The target is subunit 5 of the biogenesis of lysosome-related organelles complex 1 (BLOC-1), from the sea slug Elysia; the sequence may be only one domain of the protein. BLOC-1 helps cells build specialized organelles such as melanosomes.

Target sequence: MIKSLVAAYLLIECKMSHKAENFVIQDYTFEEFQKRLGDLREVAKTILEKIANSDNLPSTKEENYTSCVQNLTDRINLLNEFASHLDKQRKELREKSKDTDDDEKKIEVMEAKSKLKTVEDFLDIIEAERKREDFYRKKATEKYMENYLEITKGKGSDSS

The binder is a minibinder of 89 residues.

Starting design: MSKKEKALKLLDKFEKELLKGIKKGGMSKKVKKEAKKLIKKLRKEIKKPNPSKKKLRNLFKDLFIFLMQHRKSKKVRNVRLKTLIKAML

A model of the two together, with the target as the first chain:
């Protein structure tokens, strides 16, 4: 039962992926982020298949919970990396968004303000997702600890 | 030797190996400071007359996550972390 809940947490899709389809970022960093997120999602599917077919032995549980924590850690690191990229863009766009009396620059300022709002909205989404991922990572770590401590208490463990 | 003294000796050995691994991995001074901070918190709790098992458990979870984040030599660190957990919890 409890392993099913942890396994379900591994399939939490980043909301950023769906909104990113409409976000205009023309650089390789965004494309690389999407690719790496997809790769981590495929690893999560493999971990879930392994859990679904597991023998539920304590050593198997330990391996699976460790894999969950590793996957969630890699996802959090990816989110932090992309947030750092967006934060750089935010700083540049804030400078470009300063008001001006020059009519030609007013168009550029308006475009920068629109892009700035999009980048700030994505940063809010990433922060919420990072918090959610960290919550699940802590839960998976708790299950790792529970499993290990249960083994220690049941020492003469005849698992028959 | 008391259980507290044994645990502190295990923690000292764990700290030496962790910091050696951080150096060999070419990790930043920030990573080294984070490791020292976690170990300092753990040592402080162990030294209390009546250590909180809940606080120790939370500190071990933080340390486990730290090891996963910097897992260049995780097999060695994971084995020693388990020994620490067994001695303390």

Every structure and every outcome below was computed, and no binding has been tested in the laboratory.

The site lies on two target helices. One contributes E62, T66, V69, Q70, T73 and N77; the other runs from R137 to T152. Greasy and aromatic side chains (V69, Y144, M145, Y148, L149) sit among polar ones (T66, Q70, T73, T141, T152), with charges at E62, R137, K138 and E142.

The starting binder met this surface mostly with its helix 3, where F60, K61, F64, I65, M68 and Q69 faced the target. Helix 4 added K82 and I85, and L89, the last residue, reached L149. Each trial below edited the parent sequence, meaning the best design so far.

### Trial 1: L89F

L89 sits at the binder's C-terminal end, where it rested against the target's L149. The edit L89F swapped one greasy side chain for a larger, aromatic one.

With L89F, the overall complex was predicted to be about as tightly bound as before, so the parent sequence stayed as it was. F89 still lay against L149. One hydrophobic group had replaced another, which probably explains the small effect.

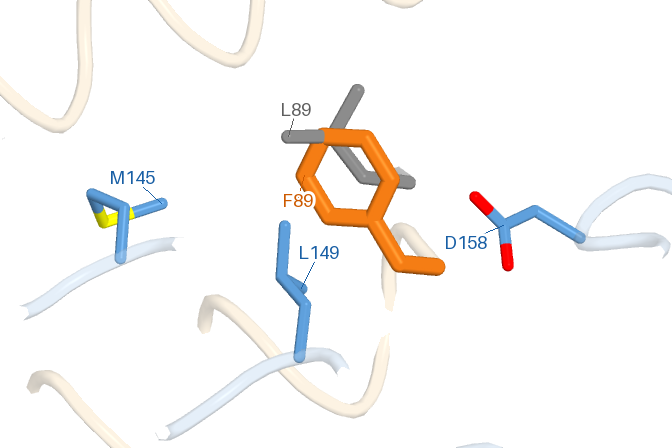
Close-up of L89F with target residues M145, L149 and D158; the old side chain is gray, the new one orange and the target's residues blue. In every panel, a dashed line is a polar contact in that particular model; a bond that most other predictions lack is treated as absent in the text.

### Trial 2: K61R and M68F

Two helix 3 residues changed together. K61 touched the target's T141, E142 and M145, while M68 lay against V69 and Q70.

Predicted binding of this binder to the target, given K61R and M68F, rose, and the double variant became the parent sequence. R61 now formed a salt bridge with E142 and also touched T141 and K138, though K138 carries the same charge. F68 reached T66, V69, Q70 and Y144. The broader contact of the aromatic ring may have helped, but the trial cannot divide the credit between the two edits. The salt bridge from the binder's K82 to E62 was lost along the way.

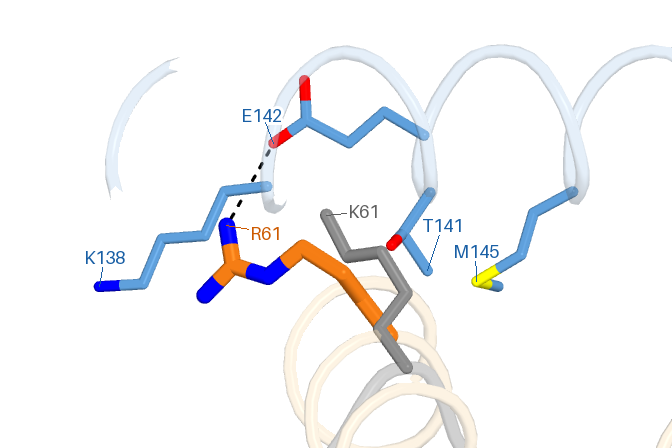
Close-up of K61R with target residues K138, T141, E142 and M145.

### Trial 3: L89F

The C-terminal edit was tried again, now in the new parent sequence. L89 still rested on the target's L149.

The L89F variant was predicted to show weaker binding than the parent sequence, which was kept. F89 touched L149 just as L89 had, so the local contact does not explain the drop. A salt bridge between the binder's R71 and the target's D74 disappeared, which may be part of the cause.

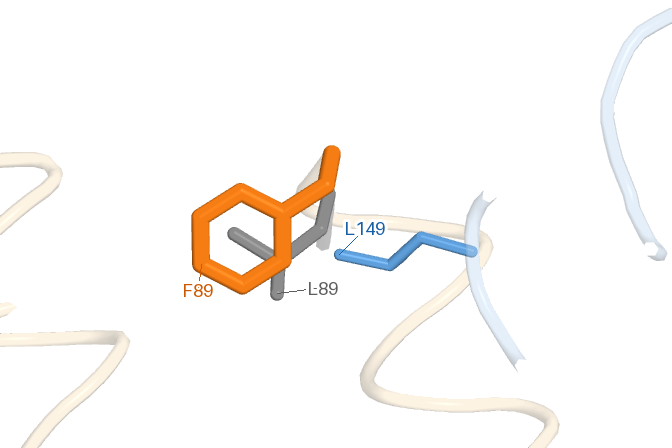
Close-up of L89F with target residue L149.

### Trial 4: R61Q

R61, on helix 3, held its salt bridge with the target's E142 and touched K138 and T141. R61Q put a shorter, uncharged polar side chain there.

With R61Q, the overall complex was predicted to be far more loosely bound, and the parent sequence was kept. The model could not place Q61 against the target with any confidence, so no new contacts can be described. Glutamine has no charge to pair with E142, a likely contributor to the loss.

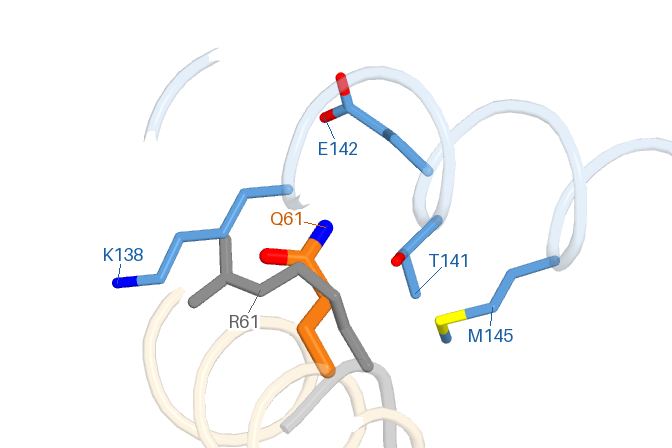
Close-up of R61Q with target residues K138, T141, E142 and M145.

### Trial 5: F60I

F60, also on helix 3, lay against the target's M145. F60I replaced its ring with a smaller, branched aliphatic side chain.

Predicted binding of this binder to the target, given F60I, dropped, and the edit was not carried forward. I60 still met M145, but with a smaller surface, which may account for some of the loss. On helix 4, the binder's K86 also lost its contact with T152.

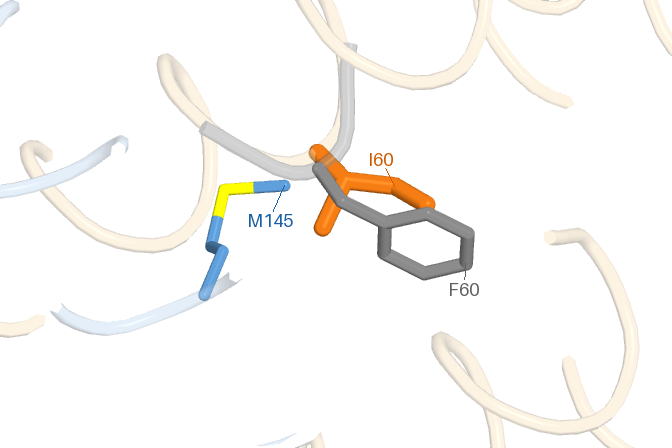
Close-up of F60I with target residue M145.

### Trial 6: R61L

Position 61 was edited again. R61 still paired with the target's E142 and lay along K138 and T141; R61L offered a greasy side chain instead.

The R61L variant was predicted to show far weaker binding than the parent sequence, which stayed in place. Again the modelled interface was too uncertain to read contacts from. Leucine, like glutamine, cannot form a salt bridge with E142, which probably mattered.

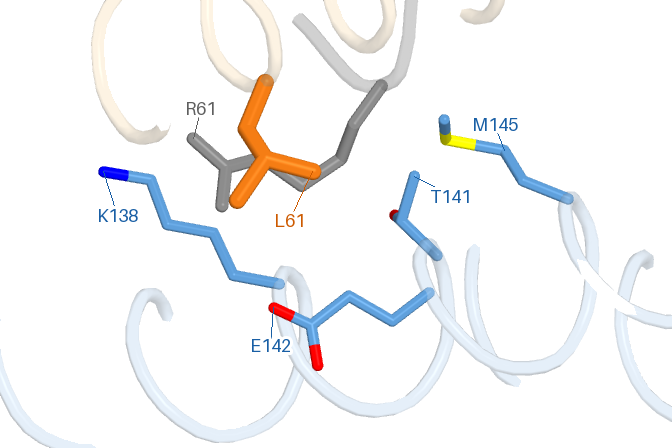
Close-up of R61L with target residues K138, T141, E142 and M145.

### Trial 7: K4S and L89F

K4, on helix 1, had no steady contact with the target. L89 rested on L149. K4S and L89F were made together.

With K4S and L89F, the overall complex was predicted to be more loosely bound, and the parent sequence was kept. S4 also made no steady contact, F89 only grazed L149, and the binder's F60 lost its hold on M145. The weaker greasy contact fits the result, though the pair cannot be separated.

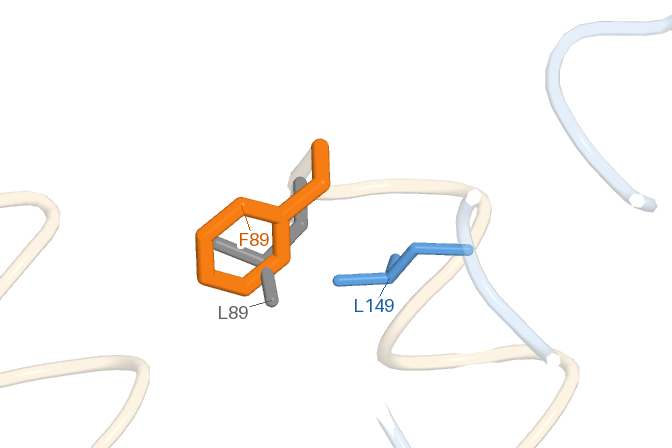
Close-up of L89F with target residue L149.

### Trial 8: F60Y and F68N

Both edits fell on helix 3. F60 lay against the target's M145, and F68 against T66, V69, Q70 and Y144. F60Y added a hydroxyl to the ring, while F68N exchanged a ring for a small polar group.

Predicted binding of this binder to the target, given F60Y and F68N, dropped, so neither edit was kept. Y60 made only slight contact with M145. N68 gained a hydrogen bond to T73 but no longer reached T66 or Y144. The lost hydrophobic contact probably outweighed the new bond, and a regained salt bridge from the binder's K82 to E62 did not make up the difference.

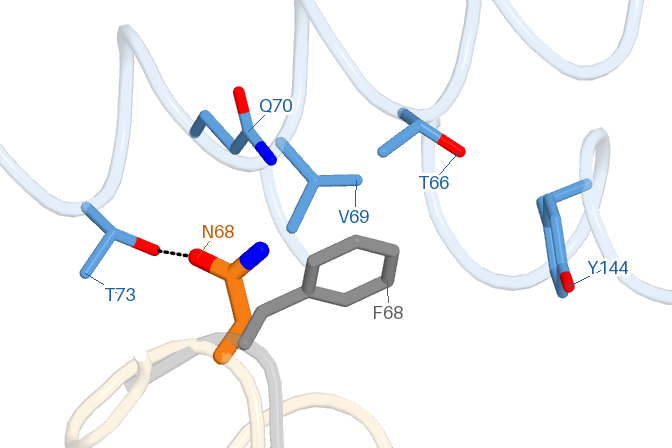
Close-up of F68N with target residues T66, V69, Q70, T73 and Y144.

### Trial 9: F60D and F68M

The same two positions changed again. F60 touched the target's M145, and F68 covered T66, V69, Q70 and Y144. F60D brought in a negative charge; F68M restored the starting methionine.

The F60D and F68M variant was predicted to show far weaker binding than the parent sequence, which was kept. Neither new side chain could be placed reliably. A charged aspartate is a poor match for greasy M145, a plausible part of the problem, but the two effects remain tangled.

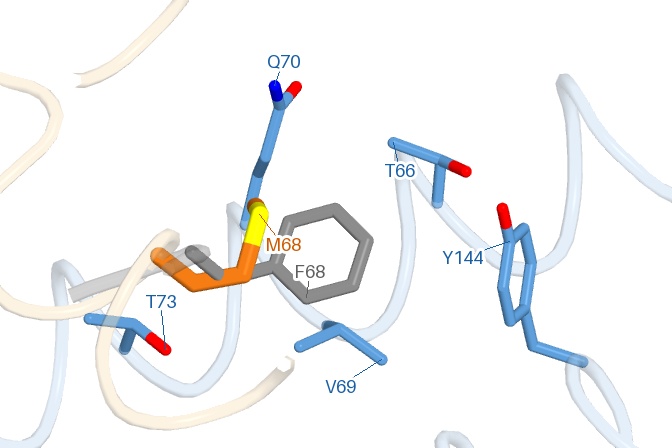
Close-up of F68M with target residues T66, V69, Q70, T73 and Y144.

### Trial 10: F68M and L89N

F68M came back, this time with L89N at the C-terminal end. F68 touched the target's T66, V69, Q70 and Y144; L89 touched L149.

With F68M and L89N, the overall complex was predicted to be far more loosely bound, and the parent sequence stood. M68 kept T66, V69 and Q70 but lost Y144, while N89 made only slight contact with L149 and T152. Elsewhere, the binder's F60 and K86 let go of M145 and T152. Polar asparagine suits L149 poorly, so both edits may have contributed.

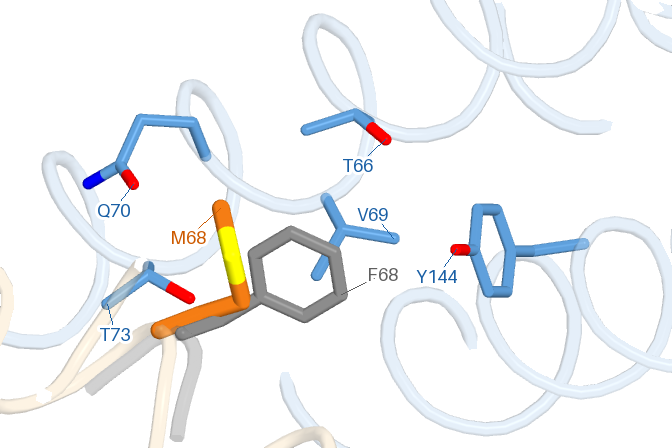
Close-up of F68M with target residues T66, V69, Q70, T73 and Y144.

### Trial 11: F64L and F68M

F64, one helical turn before F68, lay against the target's Y144 and M145. F68 met Y144 too, along with T66, V69 and Q70. F64L and F68M removed both rings.

Predicted binding of this binder to the target, given F64L and F68M, dropped sharply, and the parent sequence was kept. The model gave no trustworthy placement for either residue. Losing two aromatic rings at once may have stripped away too much hydrophobic surface, though the share of each is unknown.

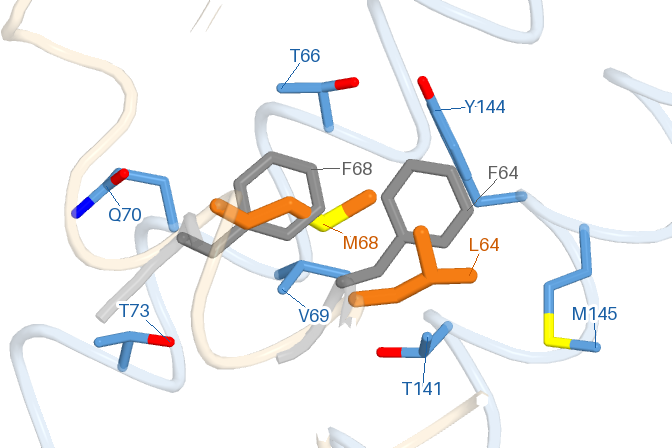
Close-up of F64L and F68M with target residues T66, V69, Q70, T73, T141, Y144 and M145.

### Trial 12: R61M and L81E

R61 held its salt bridge with the target's E142 and touched K138 and T141. L81, on helix 4, just grazed Y148. R61M removed a charge, and L81E added one.

The R61M and L81E variant was predicted to show far weaker binding than the parent sequence, which was retained. No dependable contacts could be read for either residue. Methionine cannot pair with E142, which fits the result, but L81E may share the blame.

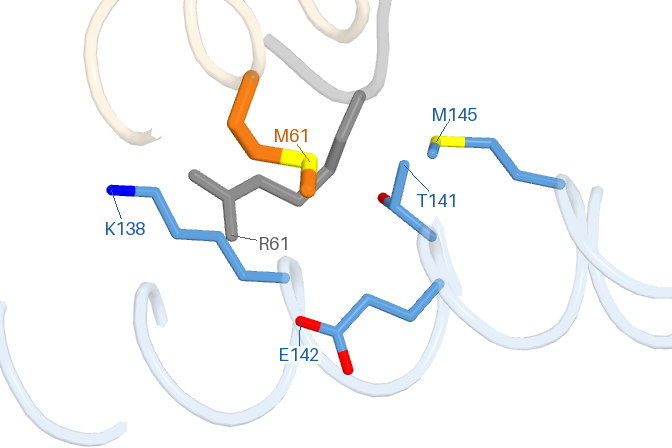
Close-up of R61M with target residues K138, T141, E142 and M145.

### Trial 13: F68N and K82R

F68 covered the target's T66, V69, Q70 and Y144. K82, on helix 4, touched Y148 and T152, and its backbone hydrogen-bonded to Y148. The edits were F68N and K82R.

With F68N and K82R, the overall complex was predicted to be far more loosely bound, and the parent sequence was kept. N68 again bonded to T73 and again lost T66 and Y144. R82 kept its backbone bond and gained a salt bridge with E62, but lost T152. The loss of the greasy ring at 68 is a likely factor, though not an isolated one.

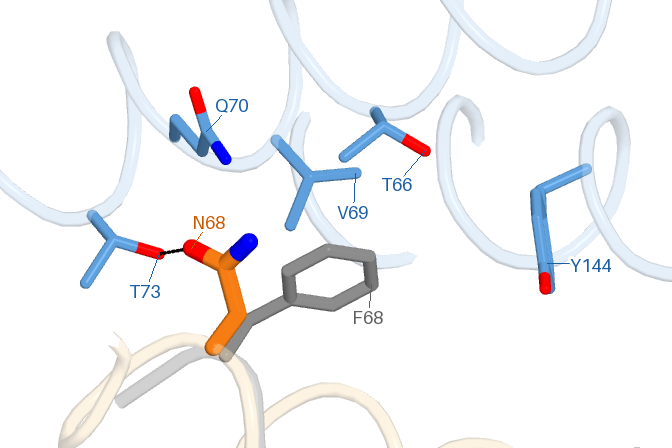
Close-up of F68N with target residues T66, V69, Q70, T73 and Y144.

### Trial 14: Q69W and K82T

Q69, on helix 3, hydrogen-bonded to the target's N77. K82 touched Y148 and T152, with its backbone bonded to Y148. Q69W brought in a bulky aromatic side chain, and K82T a short polar one.

Predicted binding of this binder to the target, given Q69W and K82T, dropped steeply, so neither was carried forward. Neither residue had a reliable modelled position. Tryptophan is much larger than glutamine and may not fit there, but the trial cannot say which edit did the harm.

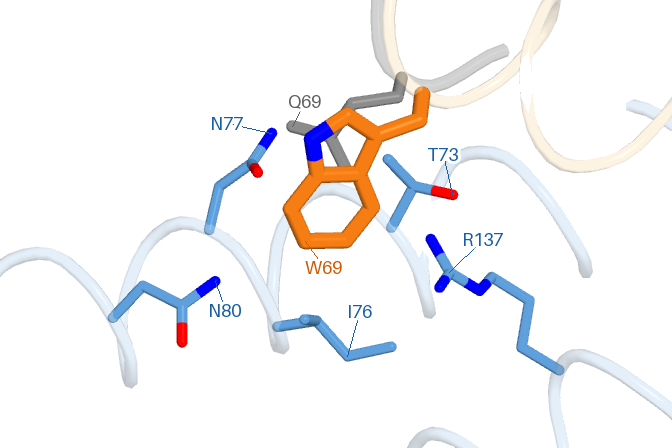
Close-up of Q69W with target residues T73, I76, N77, N80 and R137.

### Trial 15: K82V and I85M

Both edits were on helix 4. K82 touched the target's Y148 and T152 and made its backbone bond to Y148; I85 lay against Y148. K82V replaced a charged side chain with a greasy one, and I85M a branched side chain with a longer, flexible one.

The K82V and I85M variant was predicted to show stronger binding than the parent sequence, and it became the new one. V82 rested on Y148, while M85 reached M145 and L149. More hydrophobic contact is a reasonable explanation, shared between the two edits. It came despite losses elsewhere: the binder's F60 left M145, and R71 left Q70 and D74.

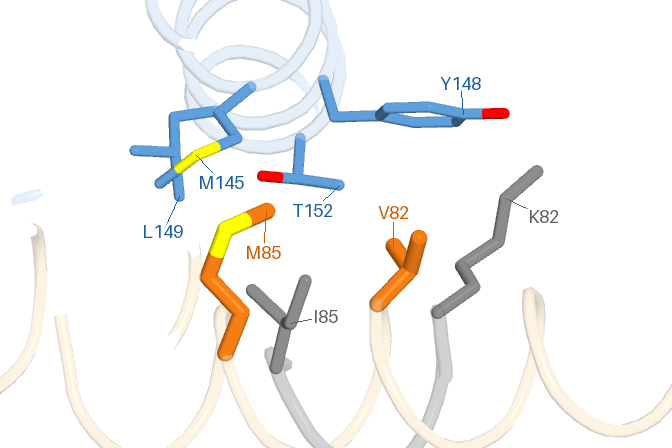
Close-up of K82V and I85M with target residues M145, Y148, L149 and T152.

### Trial 16: R57M

R57, near the start of the helix 3 contact surface, only brushed the target's M145. R57M exchanged its charge for a greasy side chain.

With R57M, the overall complex was predicted to be more tightly bound, and the edit was carried into the parent sequence. M57 now lay firmly against M145. An uncharged, hydrophobic side chain probably suits that neighbor better than arginine, and here the edit stood alone.

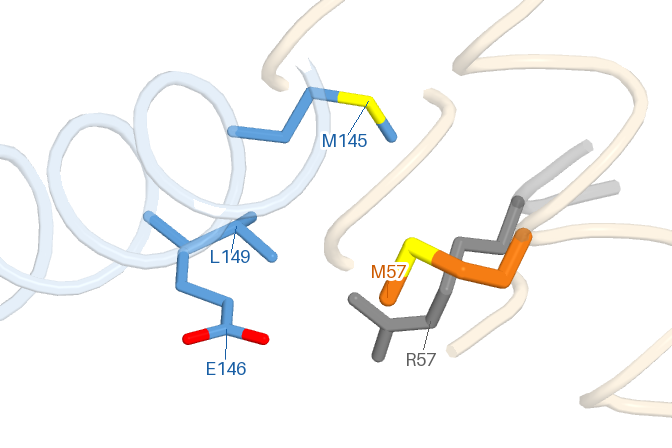
Close-up of R57M with target residues M145, E146 and L149.

### Trial 17: F68Y

In this parent sequence, F68 touched the target's T66, V69 and Y144. F68Y kept the ring and added a hydroxyl.

Predicted binding of this binder to the target, given F68Y, dropped by a large margin, and the parent sequence was kept. Y68 gained a hydrogen bond to T66 and still touched V69, but lost Y144. The added polar group probably sits badly in a largely greasy spot. On the loop, the binder's V76 also lost Y144, and N78 lost its backbone bond to Y148.

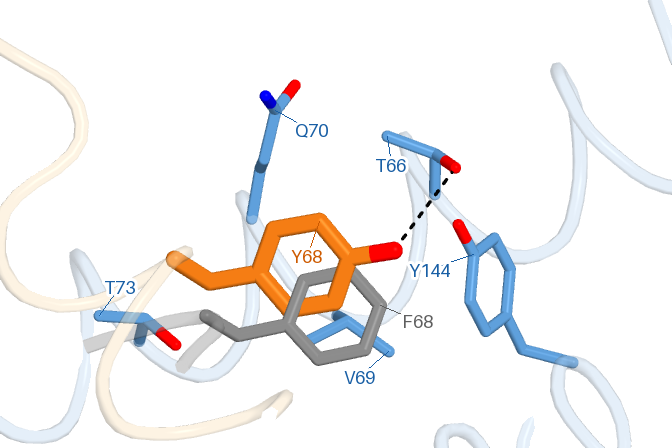
Close-up of F68Y with target residues T66, V69, Q70, T73 and Y144.

### Trial 18: N78D and K86I

N78, on the loop before helix 4, made a backbone hydrogen bond to the target's Y148. K86, on helix 4, touched T152 and hydrogen-bonded to its backbone. The edits were N78D and K86I.

The N78D and K86I variant was predicted to show binding on par with the parent sequence, which therefore stayed. D78 had no steady contact, and I86 touched T152 without the hydrogen bond. New contacts from the binder's M85 to M145 and L89 to L149 may have offset these losses.

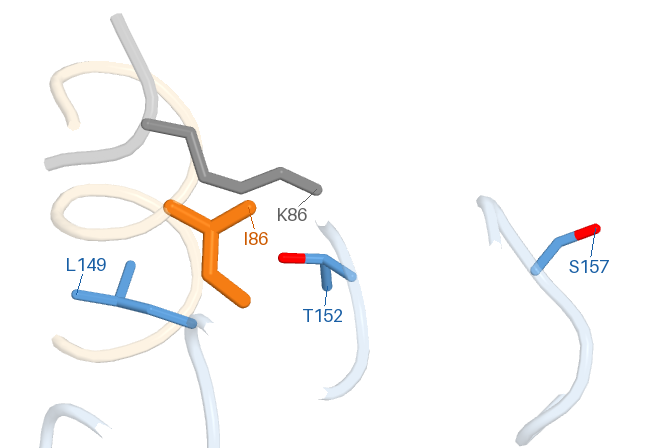
Close-up of K86I with target residues L149, T152 and S157.

### The final design

The overall best was the design from trial 16, which carries R57M, K61R, M68F, K82V and I85M. Its binding was predicted to be far stronger than that of the starting design.

Final design: MSKKEKALKLLDKFEKELLKGIKKGGMSKKVKKEAKKLIKKLRKEIKKPNPSKKKLMNLFRDLFIFLFQHRKSKKVRNVRLVTLMKAML

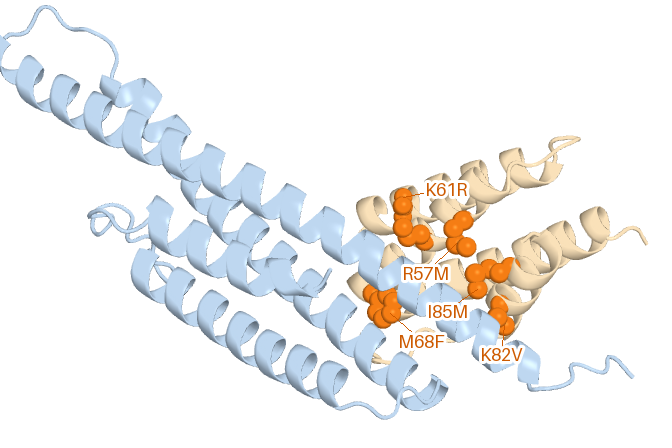
The whole final complex, with the target pale blue, the binder pale orange and the side chains that differ from the start shown as orange spheres.

### What this target wants from a binder

The predictions favor a helix 3 that combines greasy contact with one well-placed positive charge. Position 61 calls for arginine, facing E142: glutamine and leucine each cost a great deal alone, as did methionine alongside L81E. Position 68 favors phenylalanine against T66, V69 and Y144. Tyrosine failed there by itself in the model; asparagine and methionine fell short too, but always with a second edit. F64, against Y144, M145 and Y148, also looks worth keeping, though it was tested only in a pair.

Position 57 favors a hydrophobic side chain such as methionine against M145. Position 60 is less clear: isoleucine alone was predicted to weaken binding, yet F60 lost its M145 contact in trial 15 while the design improved.

On helix 4, valine at 82 and methionine at 85 did well together, near Y148 and L149, but neither was tested alone. Q69, which hydrogen-bonds to N77 and R137 in the final model, is best left alone until tryptophan is tried without K82T. Positions 78 and 86 seem more tolerant, judging by one paired trial. At the C-terminal end, phenylalanine never improved on L89.

What to avoid, on these predictions, is losing the charge at 61 or putting polar groups at 68, even when they gain a hydrogen bond.